Q: The target is a DinB family protein from Flavobacteriaceae, or possibly one domain of it: MFTTDLNDSEYNPYYESFVRRINEKVSLVDALIAGKQEVASFFNTIPENKLDFRYEVGKWTPKEVLMHVIDTERIFSYRALRFARKDKVDLLGFDQDNFIPPSNADQRTMDSLVKEYQAVRSATIALFENFDDTMLKEVGMGSGSPMSVRAIGFITLGHEKHHVSLIEDRYL

The starting design is a 76-residue minibinder: GLTPEDQALLEAYRQMPPDVRQGVKAAAAKAGPDDGSGHEKQTQAAQITKNLLEENDIKLTDKQILELVRVLKRLQ

This is the structural model for those sequences.
Amino acid sequence: MFTTDLNDSEYNPYYESFVRRINEKVSLVDALIAGKQEVASFFNTIPENKLDFRYEVGKWTPKEVLMHVIDTERIFSYRALRFARKDKVDLLGFDQDNFIPPSNADQRTMDSLVKEYQAVRSATIALFENFDDTMLKEVGMGSGSPMSVRAIGFITLGHEKHHVSLIEDRYL
Amino acid sequence: GLTPEDQALLEAYRQMPPDVRQGVKAAAAKAGPDDGSGHEKQTQAAQITKNLLEENDIKLTDKQILELVRVLKRLQ
């Protein structure tokens, strides 16, 4: 499955910018595998003196950004699982701003966060590797919007690429 | 700043029936941050707006609906 296989009906238009970050010539599973190391390497290169930096009042630190990326992948993988099993219930959204303060991300080491990122990505890879084409095309409802299983995978990838780009542009 | 497209969307919004405008404004007020951290609230606001416009036979594309929500949120 490639991003060029997606129909506009498979995801909220908000996610178009995330989907467009993914190389059209790389399959979903290959992109998930590549991201495991690429994103981990990126966060490991952030200088120690930037790990507590906020580019504006109220914005996240790089550790909090990575925690948000991890949280989003877990929740999206849960949706992918349920939709692949044809669960027709509209799955509740989550409040990203309310997830981060109680996470205590700033009290963790970057090494600990990167290890968690890679563990979560390994679970996502295992899940998506075993979806057939019918499962990948299943469309469910998440936070009031349609999402296909394959769109969730590409959005997960595009979302982390967005946040890597944000850190490069605003923190470094 | 407001692009020409944003100004056209605001004009379309001003032409809506008052009860539809109030519903669209209320949905946009609940949208999340537009920095990638608020995607759940942003997508929900866009979908509520889409449903409301369809119920009232007002035709905007999905991309126009998303941009209208973003513009109205910025003007809050």

How does it sit?

A: Every structure and binding effect here is inferred by computation, not observed. The binder presents its third helix and the loop before it. Its His39 lies among the target's Tyr14, Tyr15, Phe76 and Phe94. Binder Asp35, Glu40 and Lys41 form salt bridges with target Lys59, Arg79 and Asp95, respectively, while helix 4 rests against target Pro13 and Tyr14.

Q: What does mutating the binder's glycine 36 to tyrosine do?

A: The mutant ranks worse. Gly36, in the loop, lies close to target His68, His159, His162 and His163, and with tyrosine the model finds no reliable placement for the binder. There is probably too little room for a ring.

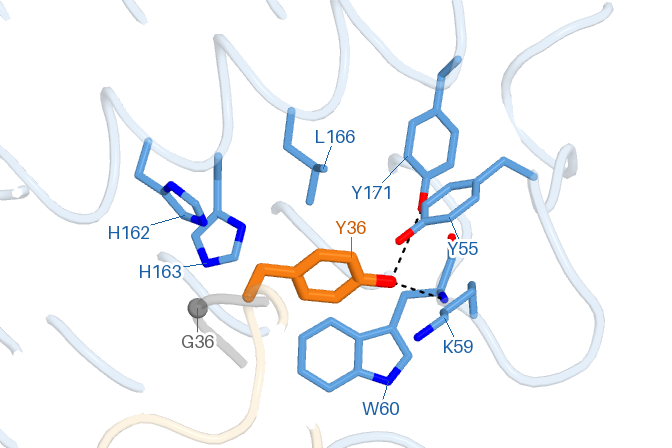
Glycine 36 to tyrosine near target Trp60, His162 and His163, with the old side chain gray, the new one orange and target residues blue. Only one of the repeated predictions is pictured each time, with dashes for its possible hydrogen bonds; the text counts only contacts that most of the models share.

Q: And alanine 46 to valine, in helix 3?

A: The modelled interface improves greatly, making this the reference. Alanine only grazes target Asn12, whereas valine rests against both Asn12 and Pro13. Binder Glu40, Gln44 and Gln47 also gain hydrogen bonds to the target's Phe94 backbone, Ser143 and Ser145, respectively. Filling a small gap may settle the whole helix.

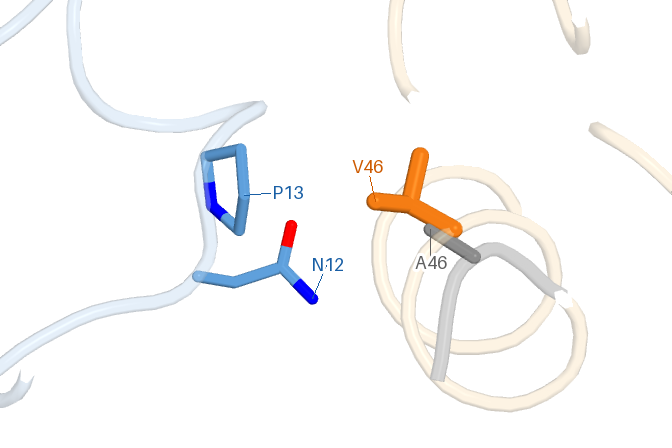
Alanine 46 to valine, with target Asn12 and Pro13.

Q: What about histidine 39 to methionine, on the same helix?

A: This mutant is more likely to bind, by the model, and becomes the reference. Histidine's hydrogen bonds to target Tyr15, Thr72 and Gln96 go, but methionine keeps touching Tyr14, Tyr15 and His159 and reaches Phe18. A flexible, nonpolar chain seems to suit this aromatic pocket. The backbone of binder Gly36 also gains a hydrogen bond to target His68.

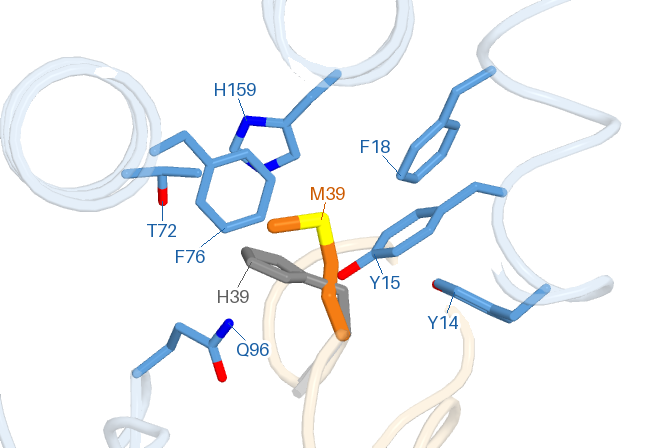
Histidine 39 to methionine among target Tyr14, Tyr15, Phe18 and His159.

Q: Glutamate 54 to glutamine?

A: The ranking is essentially unchanged, so the reference stays. Neither side chain makes lasting contact with the target from this part of helix 3.

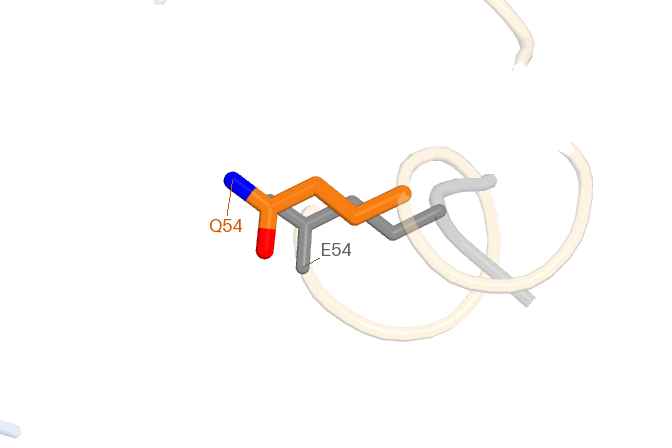
Glutamate 54 to glutamine, with no target residue close enough to draw.

Q: Suppose we combine aspartate 34 to glycine, glutamate 40 to aspartate, glutamine 44 to histidine and leucine 66 to phenylalanine?

A: The modelled interface deteriorates sharply. His44 loses glutamine's hydrogen bond to target Ser143, and Gly34 gives up a faint contact with target Tyr14. Asp40 keeps the salt bridge to target Arg79, and Phe66 still leans on Tyr14. The lost hydrogen bond may matter, but no single mutation can be blamed.

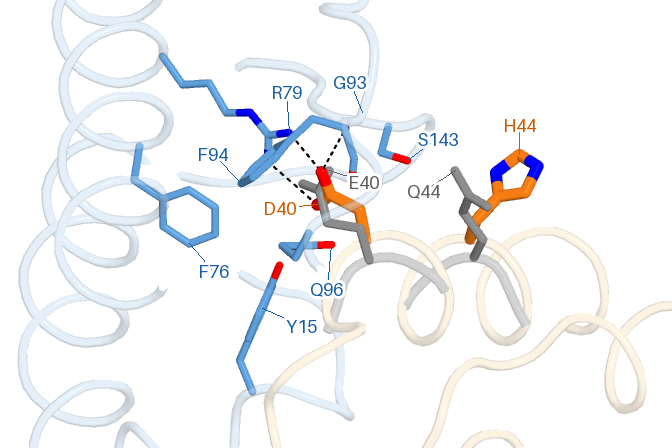
Glutamate 40 to aspartate and glutamine 44 to histidine, near target Arg79, Phe94 and Ser143.

Q: How does aspartate 34 to leucine fare?

A: It ranks worse. Leucine loses aspartate's light touch on target Tyr14, and binder Gly36 loses backbone hydrogen bonds to target His159 and His163. The mutation may shift the loop.

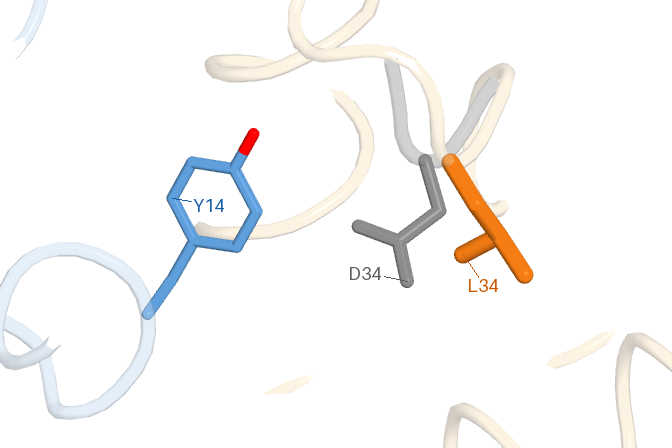
Aspartate 34 to leucine, with target Tyr14.

Q: What of glutamine 15 to arginine, glutamate 40 to aspartate, threonine 43 to valine and glutamate 67 to glutamine together?

A: By the model, binding is about as likely as before, and none is kept. Binder positions 15 and 67 stay off the interface. Val43 preserves threonine's contacts with target Asn12, Tyr14 and Tyr15, suggesting the hydroxyl is dispensable. Asp40 still pairs with target Arg79 and gains a hydrogen bond to Ser143, while binder Gln44 loses its own.

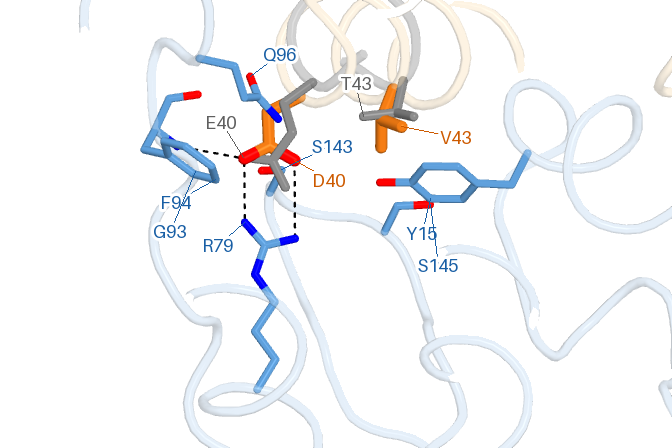
Glutamate 40 to aspartate and threonine 43 to valine, near target Tyr15, Arg79 and Ser143.

Q: And methionine 39 to histidine, glutamine 42 to phenylalanine, glutamine 44 to methionine and leucine 66 to glutamate?

A: That mutant ranks far worse, with no dependable binding arrangement. The mutations disturb the aromatic pocket, remove the side chain that hydrogen-bonds to target Ser143, and alter two residues resting on target Tyr14. Their effects cannot be separated.

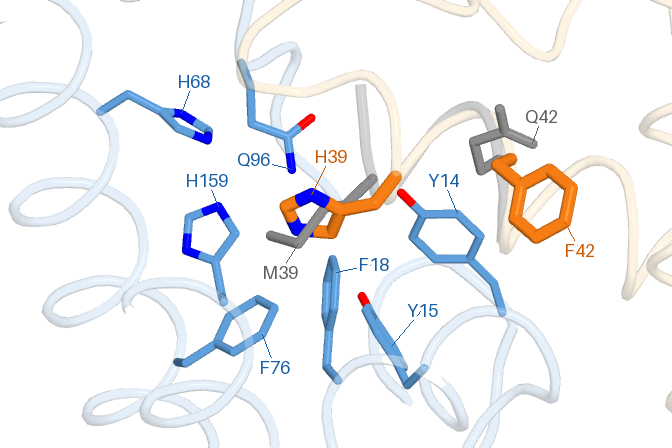
Methionine 39 to histidine and glutamine 42 to phenylalanine, laid onto the reference's pose near target Tyr14, Tyr15 and Phe18.

Q: Threonine 61 to serine, in the loop before helix 4?

A: The modelled interface is much the same, and the reference stands. Neither residue engages the target.

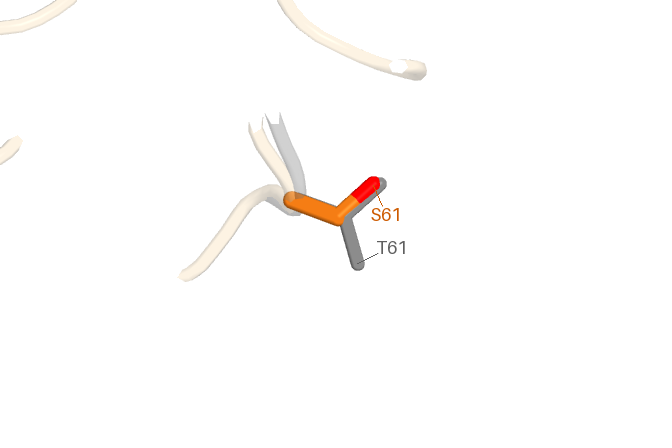
Threonine 61 to serine, with no target residue near enough to show.

Q: Glutamine 7 to arginine, in helix 1?

A: It ranks level with the reference and is not kept. The position has no steady contact with the target, and the added charge finds no partner there.

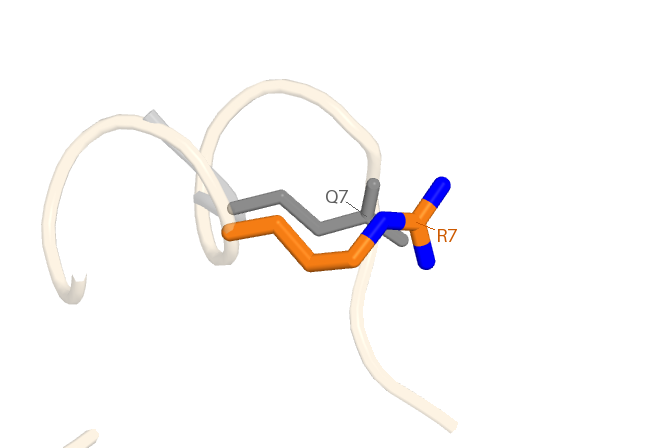
Glutamine 7 to arginine, with no target residue within drawing range.

Q: What happens with lysine 41 to proline, glutamine 44 to phenylalanine, leucine 66 to phenylalanine and arginine 70 to isoleucine?

A: Binding becomes far less likely, by the model, which cannot place the binder with confidence. The side chains that paired with target Asp95 and Ser143 are gone, two neighbors of target Tyr14 change, and proline could distort helix 3. Any of these might contribute.

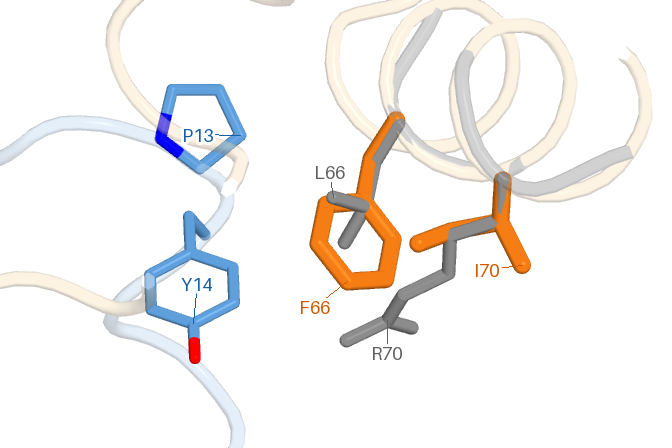
Leucine 66 to phenylalanine and arginine 70 to isoleucine, laid onto the reference's pose beside target Pro13 and Tyr14.

Q: What about glycine 38 to serine, glutamate 40 to aspartate, lysine 50 to methionine and glutamate 67 to glutamine?

A: The modelled interface improves, and all four enter the reference. Met50 lies against target Pro13, where lysine made no steady contact. Asp40 keeps the Arg79 salt bridge and the hydrogen bond to the target's Phe94 backbone. Ser38 brushes target Gln96 and Asp97, and Gln67 stays clear. Nonpolar contact with Pro13 is a plausible benefit, but no mutant isolates it.

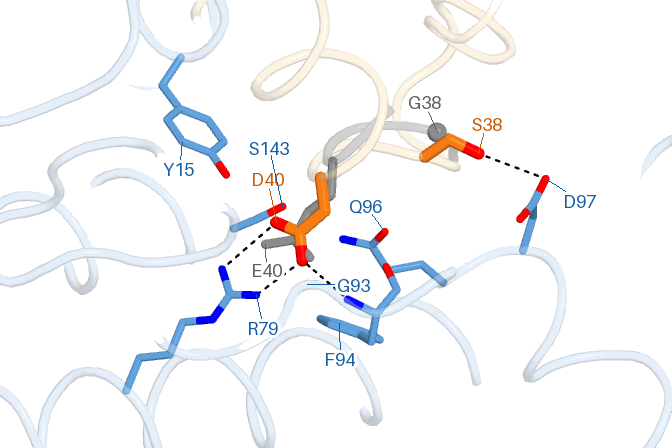
Glutamate 40 to aspartate and glycine 38 to serine, near target Arg79, Phe94, Gln96 and Asp97.

Q: From there, aspartate 40 to tryptophan?

A: The mutant ranks far worse. Tryptophan touches target Gly93, Phe94 and Gln96 but loses the Arg79 salt bridge and the Phe94 hydrogen bond. Binder Gln44 also lets go of target Ser143. Bulk apparently cannot replace the charge.

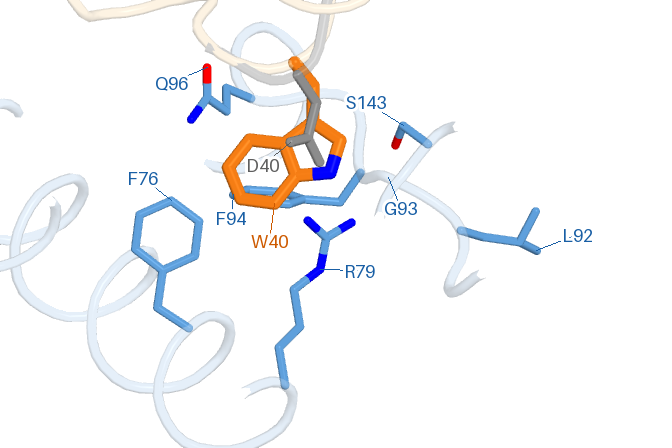
Aspartate 40 to tryptophan among target Arg79, Gly93, Phe94 and Gln96.

Q: And methionine 39 to histidine by itself?

A: The model makes this mutant less likely to bind. Histidine picks up target Thr72 and Gln96 but loses Phe18 and His159. This agrees with the opposite swap, where methionine also reached Phe18.

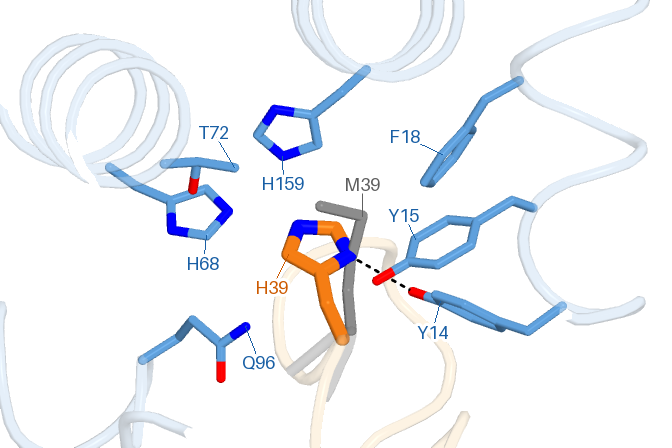
Methionine 39 to histidine, with target Tyr14, Tyr15, Phe18 and Gln96.

Q: Leucine 66 to valine, in helix 4?

A: The ranking hardly moves, so leucine stays. Valine keeps contact with target Tyr14 and adds Pro13, while binder Gln47 stops resting against target Ser145. Either nonpolar side chain seems adequate.

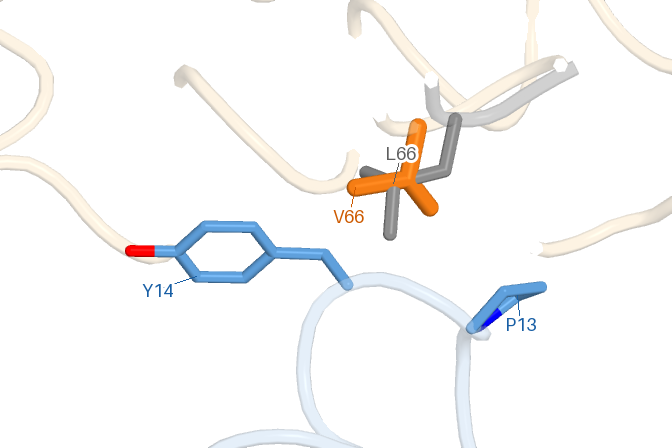
Leucine 66 to valine beside target Pro13 and Tyr14.

Q: Serine 38 to isoleucine, in the loop?

A: The modelled interface deteriorates. Serine only skims target Gln96 and Asp97, while isoleucine presses against Asp97. A nonpolar group beside that carboxylate may displace water without offering a polar partner.

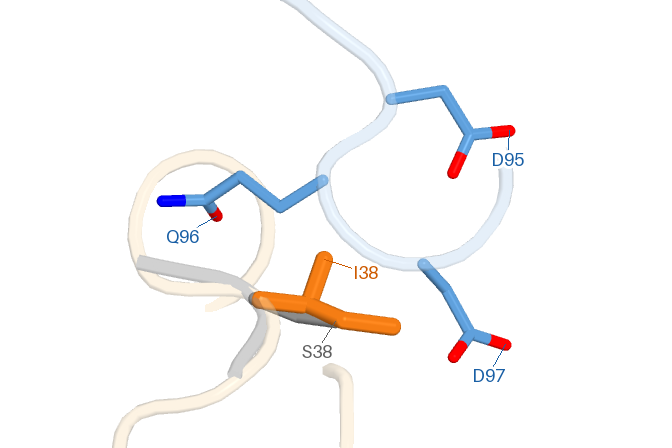
Serine 38 to isoleucine near target Asp95, Gln96 and Asp97.

Q: How about aspartate 35 to glutamate, methionine 39 to tryptophan, aspartate 40 to glutamate and valine 46 to alanine?

A: This combination ranks far worse, and its placement is uncertain. Both acids, the partners of target Lys59 and Arg79, keep their charge but lengthen. Tryptophan may crowd the aromatic pocket, and alanine undoes an earlier gain beside target Pro13. Their individual shares are unknown.

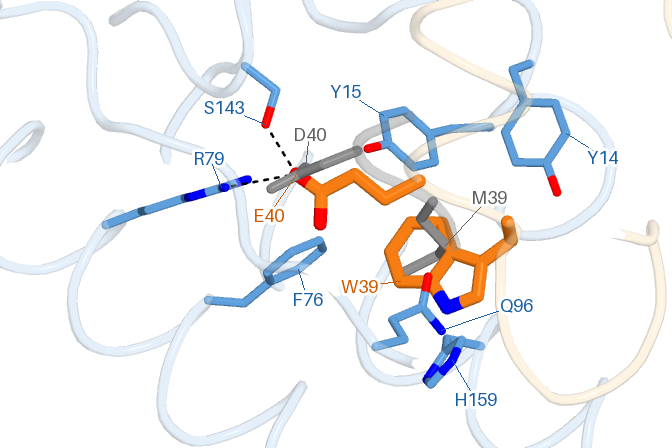
Methionine 39 to tryptophan and aspartate 40 to glutamate, near target Tyr15, Phe76 and Arg79.

Q: Aspartate 40 to valine?

A: By the model, it is much less likely to bind. Valine touches only target Phe94 and cannot pair with Arg79. Binder Lys41 and Gln44 also lose their links to target Asp95 and Ser143, although Met39 gains contact with target Gln96. With both a large and a small uncharged residue faring poorly, the acid appears to be what matters.

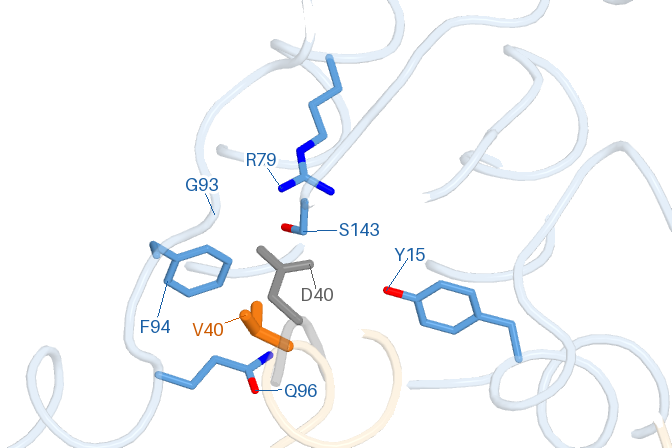
Aspartate 40 to valine, with target Arg79, Gly93, Phe94 and Ser143.

Q: Which design is best overall?

A: The reference carrying Ser38, Met39, Asp40, Val46, Met50 and Gln67. It ranks far better than the start, and its interface is predicted with confidence.

Its sequence is: GLTPEDQALLEAYRQMPPDVRQGVKAAAAKAGPDDGSSMDKQTQAVQITMNLLEENDIKLTDKQILQLVRVLKRLQ

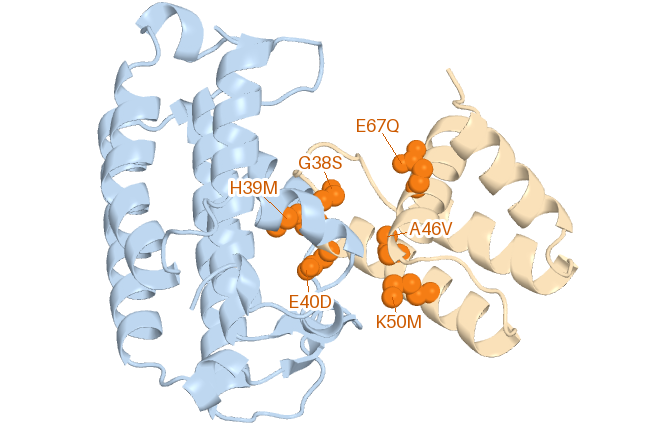
The final complex, with the target pale blue, the binder pale orange and side chains that differ from the start as orange spheres.

Q: What does this target want from a binder?

A: The predictions favor methionine at binder position 39 in the aromatic pocket, an acid at 40 facing target Arg79, and valine at 46 against target Asn12 and Pro13. Met50 and a modest nonpolar residue at 66 extend the contact over target Pro13 and Tyr14. Binder Asp35, Lys41 and Gln44 supply polar links to target Lys59, Asp95 and Ser143, though none is tested alone.

In the loop, the predictions favor keeping Asp34, Gly36 and a small residue at 38. They argue against leucine at 34, a ring at 36, isoleucine at 38, histidine at 39 and nonpolar replacements for the acid at 40.